# Editing a minibinder against a PD-(D/E)XK nuclease family protein

Our target is a PD-(D/E)XK nuclease family protein from Bradyrhizobium.

Target sequence: ARAVLGYLARNADGWSEQEQAALVDQVLGLIADPRFAAVFAPGSRAEVSIVGRLERPGQPKALVSGQIDRLVVTPTDVLIVDFKTNHAPPRTAAEAPRGYVRQLALYRAVLARLYPQLPVRAALLWTETTEIMEISASALDAALA

Starting binder sequence: NKSEKKLFKDPILIELGIDDDGYNVFSLYYKDDNGNQQEALMRLKGKKIEDIDIDKLEEDGPEALLLLQ

In silico complex, binder last:
Amino acid sequence: ARAVLGYLARNADGWSEQEQAALVDQVLGLIADPRFAAVFAPGSRAEVSIVGRLERPGQPKALVSGQIDRLVVTPTDVLIVDFKTNHAPPRTAAEAPRGYVRQLALYRAVLARLYPQLPVRAALLWTETTEIMEISASALDAALA
Amino acid sequence: NKSEKKLFKDPILIELGIDDDGYNVFSLYYKDDNGNQQEALMRLKGKKIEDIDIDKLEEDGPEALLLLQ
């Protein structure tokens, strides 16, 4: 809870103390939500920083640098979740900001190298609506092309 | 004298957090001379991931790690 709150507070600069408290309540409700139990289960890691260069066929290596908000590794898959506090978030994955999708795609490519036997999935979690939006493998692949 | 086998090809660095003694702990993934992925644990005092030049780590290998100590 504290790591999630710290991330959200950094993105809520300029908000009143009352507005921040309301966000904390929203975050705590989200963490307790059974729909997201796997995202916040023991073994899930918060604020995972990575840096590396990714090989792409016929292109110079791409720099991958950033901080993954939640990384969930299970025996069957790897899930990346980035939290977004946008007001009026998109309703469909096709409407998700291209930069968000590209960043997830880069994270996925790096993690696929680290966990070559596991599928890597990625999602945006919109805090305003408490909705999780998984970005399909095909959309993530297209973002790197 | 066999420094070529210790070169860190295609490095990826992941920050694991701070240990009980206050060191920042990282996993370094790289490919060895045979193309096999290897993992090394790094403990660095007072260094964050942004303080580590991933390209210099690839170019200089273990020597770059010593300079980070």

Every structure and every gain or loss in binding that follows is a computed prediction, unchecked by experiment.

## Trial 1: L16A and D55N

We begin with the starting binder as our reference, the design to beat, and make L16A and D55N. Predicted binding is far weaker. In the reference, the binder's loop residue L16 only grazes target R45, while its helical D55 forms a salt bridge with target R53. Asparagine keeps roughly the shape of aspartate but gives up the charge, which may be the cost. The variant cannot be placed reliably on the target, so we have no new contacts to inspect.

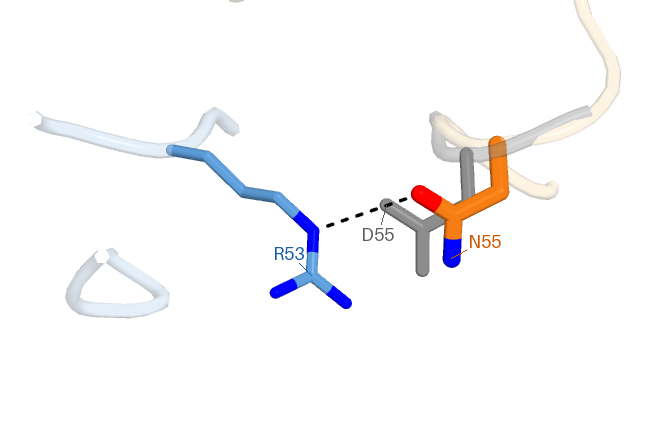
D55N beside target R53, with the old side chain in gray, the new one in orange and the target's residues in blue. Throughout, dashed lines are the polar contacts of just the one model drawn; some don't hold up in repeat predictions, and the text doesn't count them.

## Trial 2: P11L and L13E

Next come P11L and L13E, and the pair falls far behind in the prediction, with no dependable bound structure. Look at the binder's L13: its backbone hydrogen-bonds to that of target V51, strand to strand, and its side chain rests on the same valine. Glutamate plausibly suits that greasy neighbor poorly. The binder's P11 only brushes target V51, G52 and R53, though replacing it could loosen its loop.

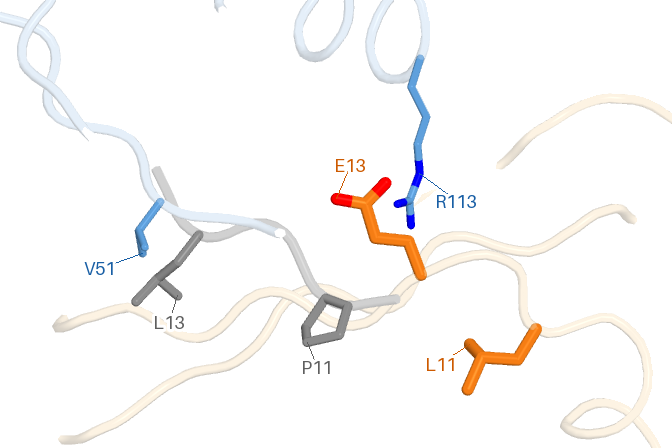
L13E and P11L, overlaid on the reference pose, with target V51 and R113.

## Trial 3: E15P and K31Y

With E15P and K31Y, the binder is much less likely to bind, by the model. The binder's E15 makes a backbone hydrogen bond to target R45 and pairs its backbone with target S49. Proline lacks an amide hydrogen and fits strands badly, so it may break that pairing. Tyrosine removes the like-charge encounter between binder K31 and target R113, but with the pose uncertain we cannot see whether that helps.

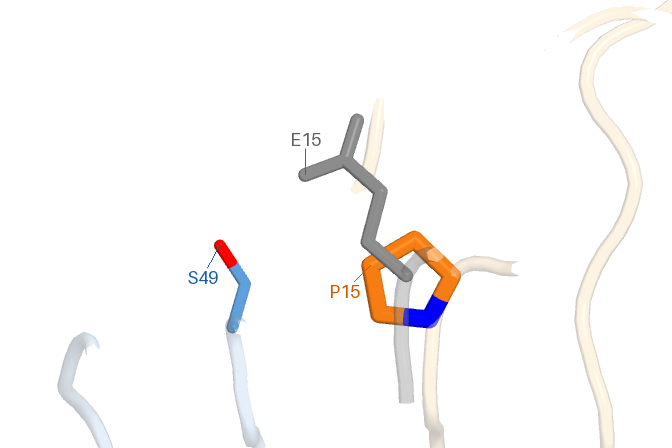
E15P next to target S49.

## Trial 4: D10H, I12F and E15Q

Now we try D10H, I12F and E15Q. This variant comes out far behind in the prediction, and its placement is unreliable. The binder's I12 normally nestles against V110, R113 and L114 on a target helix, where a phenyl ring may be too bulky. Histidine also gives up the salt bridge from binder D10 to target K61, while glutamine could in principle keep the backbone bonds of binder position 15.

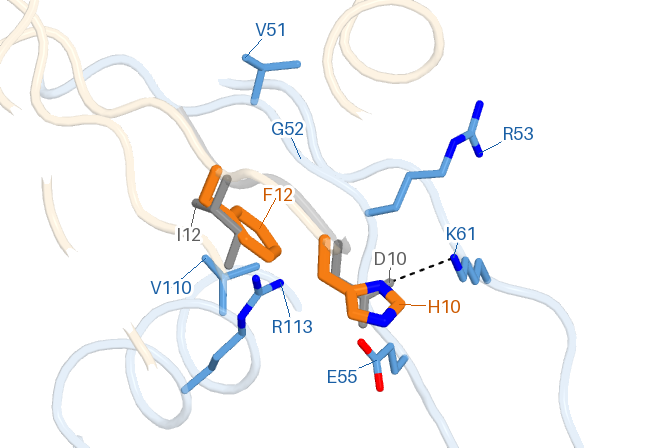
I12F and D10H among target residues including E55, K61, V110 and R113.

## Trial 5: L16Y, Y29E and E58Y

What about L16Y, Y29E and E58Y? Predicted binding weakens sharply, and no trustworthy complex emerges. The binder's Y29, on its second strand, lies against target L114, so glutamate puts a charge where a ring covered a hydrophobic side chain. Meanwhile, binder E58 loses the charge it used to pair with target K61. Either could matter, as could the larger residue near target R45.

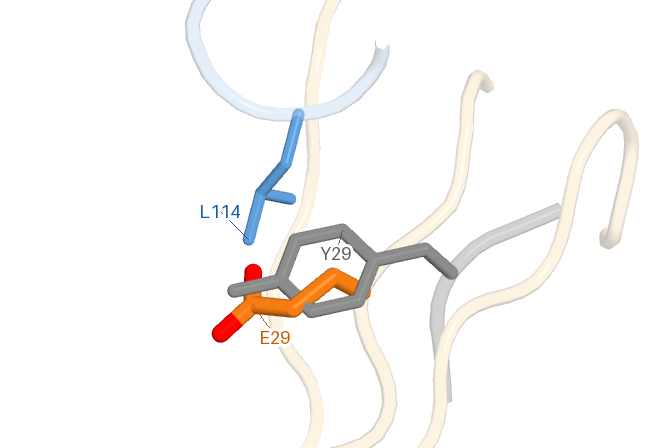
Y29E beside target L114.

## Trial 6: K2S, M42L and E58S

Here the edits are K2S, M42L and E58S, and the binder is less likely to bind, by the model. Binder positions 2 and 42 have no lasting contact with the target before or after. At position 58, the short, neutral serine loses the salt bridge to target K61 and finds no replacement. That is the visible suspect, though effects on the binder's own fold remain possible. Our reference is still the starting design.

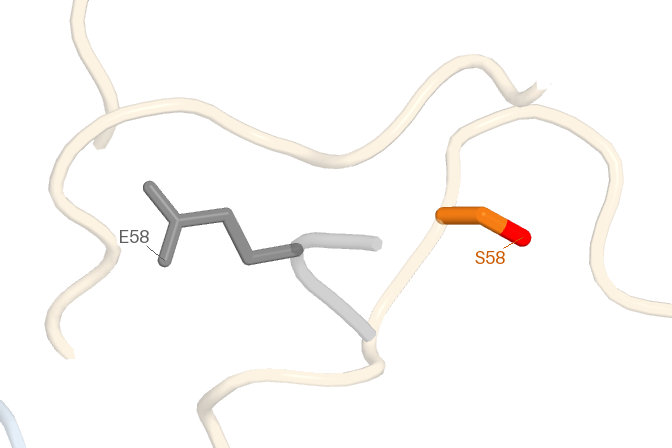
E58S, with the old binder overlaid on the new pose and no target residue near enough to draw.

## Trial 7: E15K, L16F and D55E

We combine E15K, L16F and D55E, and predicted binding is much weaker. Lysine brings a positive charge to binder position 15, near target R45, and phenylalanine adds bulk next door. Glutamate keeps the charge that binder D55 offers target R53, but on a longer arm. Repulsion or a misplaced salt bridge is conceivable; without a credible pose, the contacts cannot settle it.

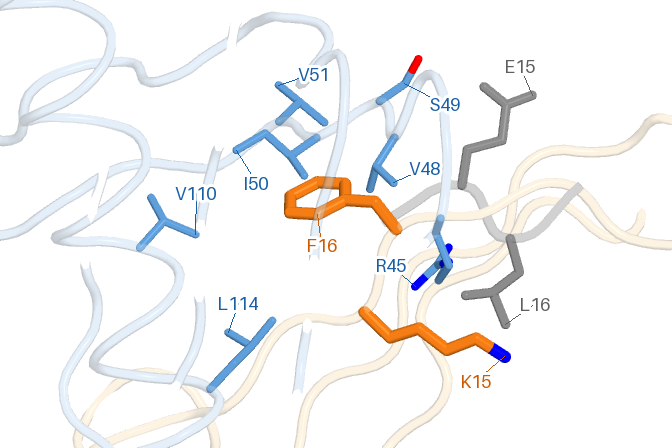
E15K and L16F, overlaid on the reference pose, with target residues including R45, V48 and S49.

## Trial 8: L13M and L16Y

Take L13M with L16Y. By the model, this binder is far less likely to bind, and its position on the target is unresolved. Methionine is still hydrophobic, but it is more flexible than the leucine that sat against target V51 and may fit less snugly. Tyrosine near target R45 has now appeared in two poorly predicted variants, though never alone.

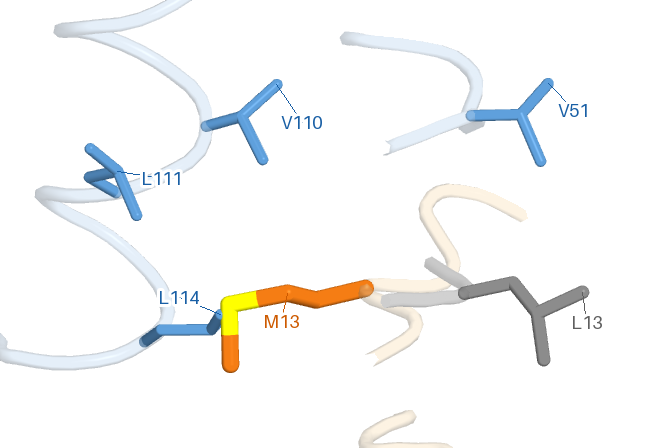
L13M, overlaid on the reference pose, with target V51, V110, L111 and L114.

## Trial 9: D10Y, E15A and L16F

Now consider D10Y, E15A and L16F. The variant comes out ahead in the prediction. The binder's F16 lies against target R45 and V48, where leucine hardly reached the arginine. Its A15 keeps the backbone pairing with target S49 but drops the bond to R45. Its Y10 keeps a backbone hydrogen bond to target R113, shedding both the salt bridge to K61 and the like-charge contact with target E55.

Elsewhere, binder E50 gains a hydrogen bond to target S49, binder I54 reaches target G52, and binder Q37 trades its bonds to target R113 for one to the L114 backbone. Binder I12 slips off L114. The ring at position 16 looks useful, but it was also present in trial 7, so its companions evidently matter. All three edits go forward into the new reference.

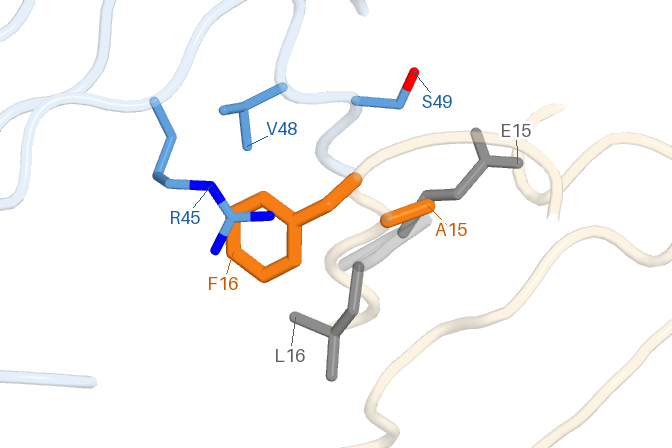
E15A and L16F with target R45, V48 and S49.

## Trial 10: F16D and E50S

On this reference we make F16D and E50S, and predicted binding is weaker. The binder's D16 forms a salt bridge with target R45, but the ring's contact with R45 and V48 is gone. Serine at binder position 50 also loses the hydrogen bond to target S49. Apparently a new charge pair does not repay those losses together.

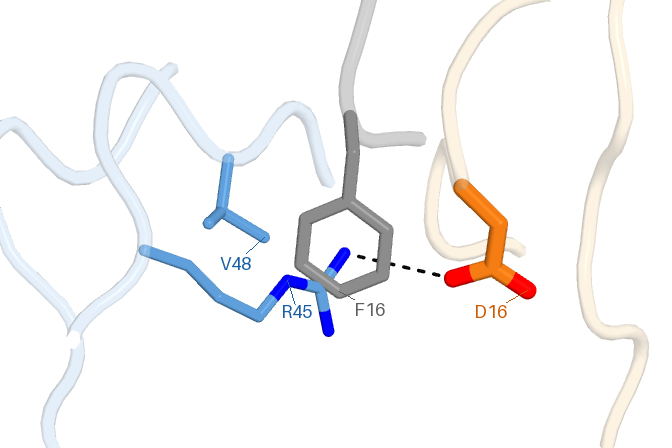
F16D beside target R45 and V48.

## Trial 11: I49S and D55N

I49S together with D55N leaves the binder far behind in the prediction, without a reliable pose. The binder's I49 reaches from a loop to cover target S49, I50 and V51, and a small polar serine would probably leave that stretch exposed. As in trial 1, asparagine also removes the charge facing target R53.

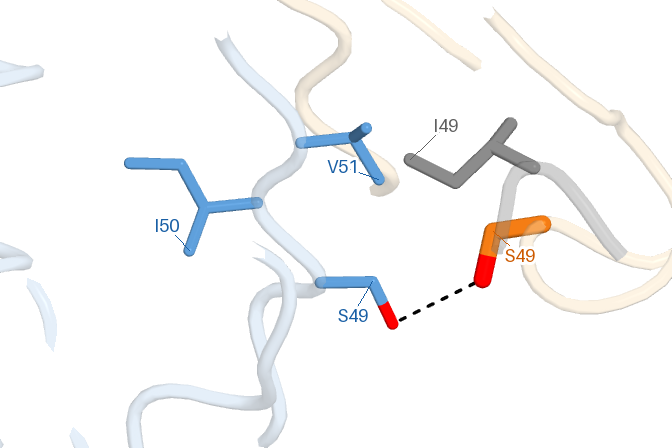
I49S with target S49, I50 and V51.

## Trial 12: I14L and A15S

We turn to I14L and A15S, and predicted binding is stronger. Isoleucine at binder position 14 was touching target L114; leucine, branching farther from the backbone, meets target V48 and I50 instead. The binder's S15 preserves the backbone pairing with target S49. Binder I12 also regains target L114, and binder K31 returns to target R113 despite their like charges. A better hydrophobic fit is a reasonable inference, though neither edit is tested alone. Both carry forward into the new reference.

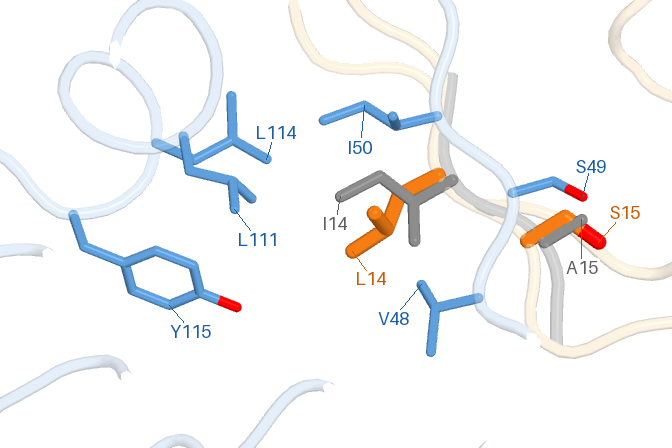
I14L and A15S with target residues including V48, S49, I50 and L114.

## Trial 13: K9N, I12L and Y29F

Our next edits are K9N, I12L and Y29F, which make the binder much less likely to bind, by the model. Yet binder L12 still meets target V110, R113 and L114, binder F29 still meets L114, and position 9 still skims R113. Elsewhere, binder K31 leaves R113, and binder E58 loses its salt bridge, which in this reference is to target R53. The contacts at the edited sites do not explain so large a drop.

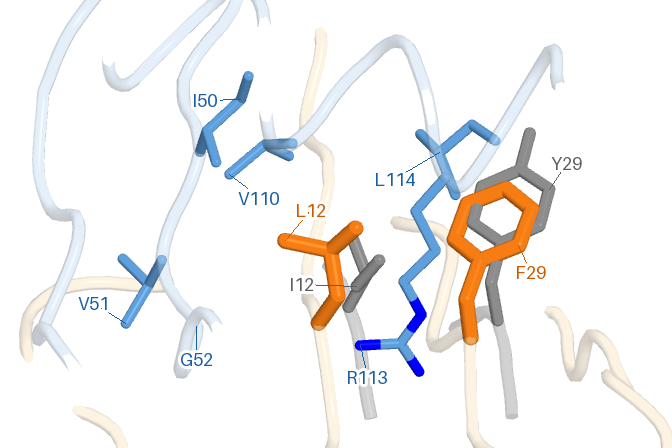
I12L and Y29F with target residues including V110, R113 and L114.

## Trial 14: K9A, I12V and Y29F

We revisit those positions with K9A, I12V and Y29F, and predicted binding is far weaker. The shorter valine touches target V110 and L114 but no longer R113, and binder K31 and Q37 lose contact with that arginine's side chain too. Binder positions 9 and 29 keep their partners. Isoleucine may fit this helix especially well, but both trials also remove the binder's K9 and the hydroxyl of its Y29.

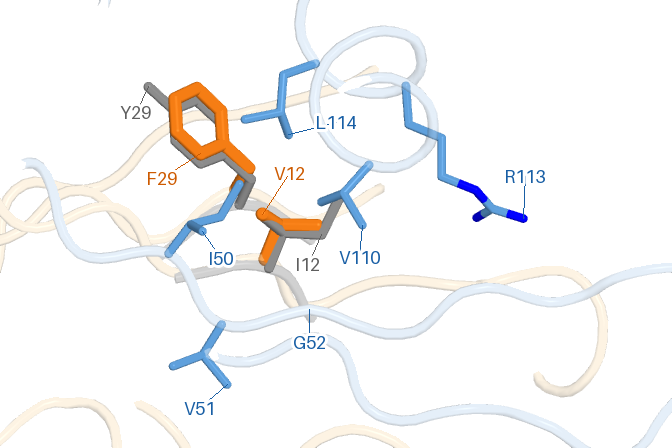
I12V and Y29F with target residues including V110, R113 and L114.

## Trial 15: E50R, I54Y and D55F

Now E50R, I54Y and D55F: the variant trails by a wide margin in the prediction and has no convincing pose. In the reference, binder E50 hydrogen-bonds to target S49, binder I54 covers target V51 and G52, and binder D55 pairs with target R53. Two aromatic rings may crowd this surface, and the binder gives up acidic groups near an arginine.

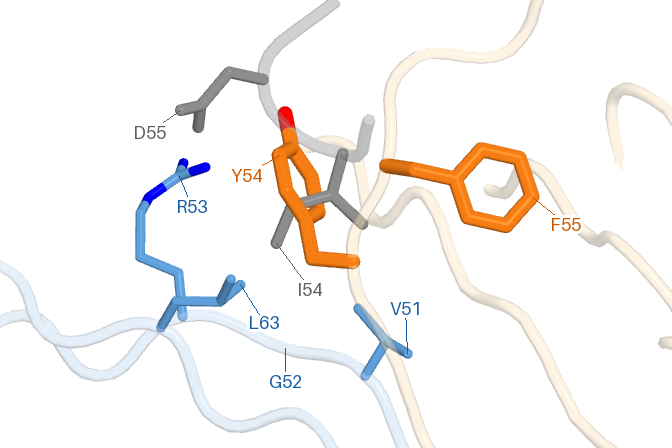
I54Y and D55F, overlaid on the reference pose, with target V51, G52, R53 and L63.

## Trial 16: S15E, F16L and P62V

With S15E, F16L and P62V, predicted binding falls steeply. The binder's E15 keeps its backbone pairing and adds contact with target S49, while binder E50 loses its bond to that serine. Binder L16 merely brushes target R45 and misses V48, and position 62 stays off the target. Several contacts appear around binder positions 10 to 12, so new contacts alone are a poor guide. As in trial 10, losing the ring may be costly.

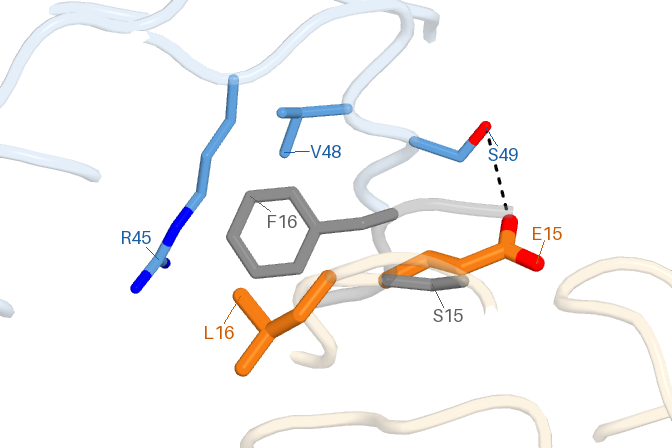
S15E and F16L with target R45, V48 and S49.

## Trial 17: K31L, E50Q and I54E

Try K31L, E50Q and I54E. The model makes this binder far less likely to bind. Leucine at binder position 31 removes the like-charge pairing with target R113, but also the contact itself, and binder Q37 loses its bonds there. Binder Q50 only skims target S49, V51 and S65. Binder E54 leaves target V51 and G52 for R53. These losses plausibly outweigh any relief from repulsion.

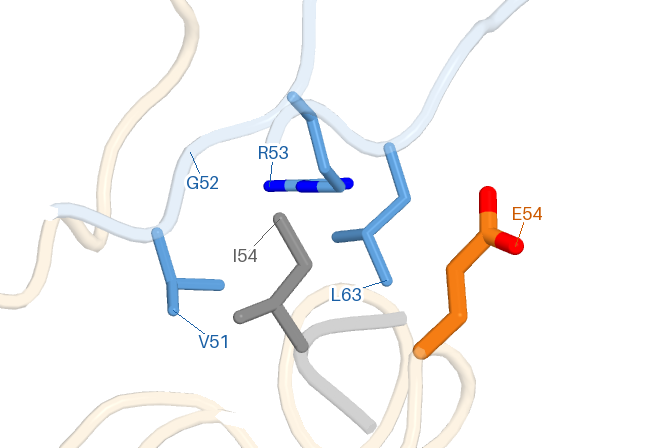
I54E with target V51, G52, R53 and L63.

## Trial 18: L13I and D55N

L13I and D55N put the variant far behind in the prediction. The binder's I13 holds the backbone bond to target V51 but loses the side-chain contact. Its N55 still reaches target R53, through a hydrogen bond in place of the salt bridge. Binder K31 and Q37 also lose contacts with target R113. Conservative edits can apparently keep a partner and still weaken the interaction.

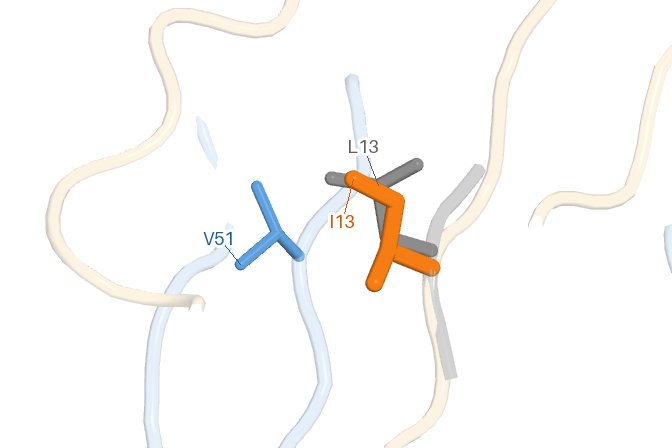
L13I beside target V51.

## Trial 19: Y29D and Q37W

Here we make Y29D and Q37W, and predicted binding is much weaker, with no reliable placement. Aspartate replaces the binder ring that covers target L114, echoing the glutamate of trial 5. Tryptophan is unlikely to reproduce the hydrogen bonds from binder Q37 to the backbone and side chain of target R113. Both edits probably disturb the hold on that helix.

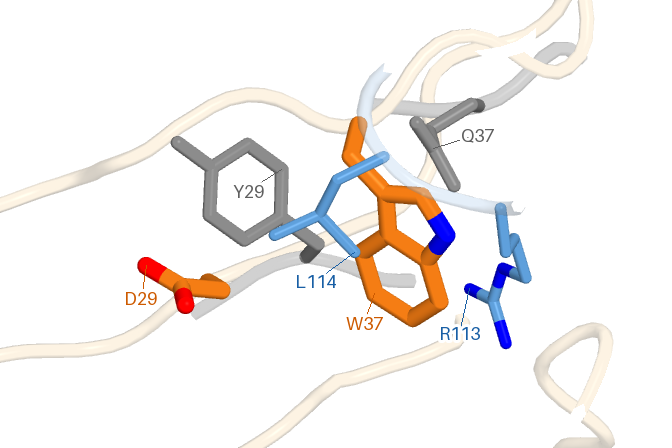
Q37W and Y29D, overlaid on the reference pose, with target R113 and L114.

## What this target wants

The best design is the reference from trial 12, carrying D10Y, I14L, E15S and L16F. It comes out far ahead of the start in the prediction, with a confidently modelled interface.

Final binder sequence: NKSEKKLFKYPILLSFGIDDDGYNVFSLYYKDDNGNQQEALMRLKGKKIEDIDIDKLEEDGPEALLLLQ

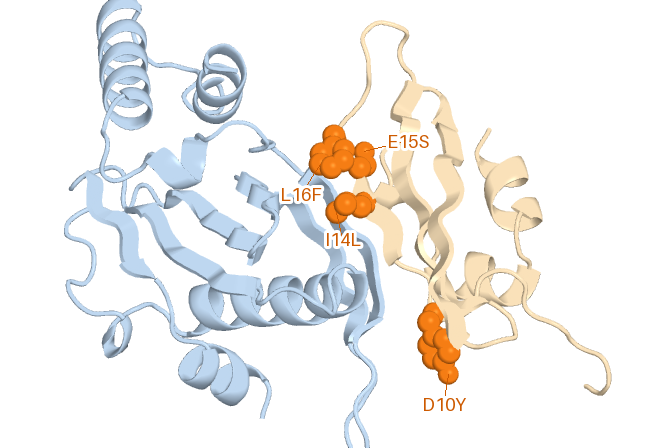
The whole final complex, with the target in pale blue, the binder in pale orange and the side chains that differ from the start as orange spheres.

Because edits always come in groups, each preference is an inference. The predictions favor a binder strand that pairs with target S49 and V51 through the backbones of positions 15 and 13, with a small residue at 15. Around it they favor closely fitted hydrophobic side chains: I12 against target V110, R113 and L114, L13 against V51, L14 against V48 and I50, and F16 against R45 and V48. The binder's Y29 covers target L114, while its I49 and I54 flank target V51.

At the edges, the predictions favor acidic binder residues, with D55 and E58 facing target R53 and E50 bonding to target S49. Binder Y10 and Q37 supply hydrogen bonds to target R113, and binder K31 is tolerated there despite its charge.

They disfavor proline in the pairing strand, charged or small polar replacements for the hydrophobic contacts, and loss of the acid at binder position 55. Even swaps among similar residues at binder positions 12 and 13 appear only in variants with weaker predicted binding, suggesting that shape matters here as well as hydrophobicity.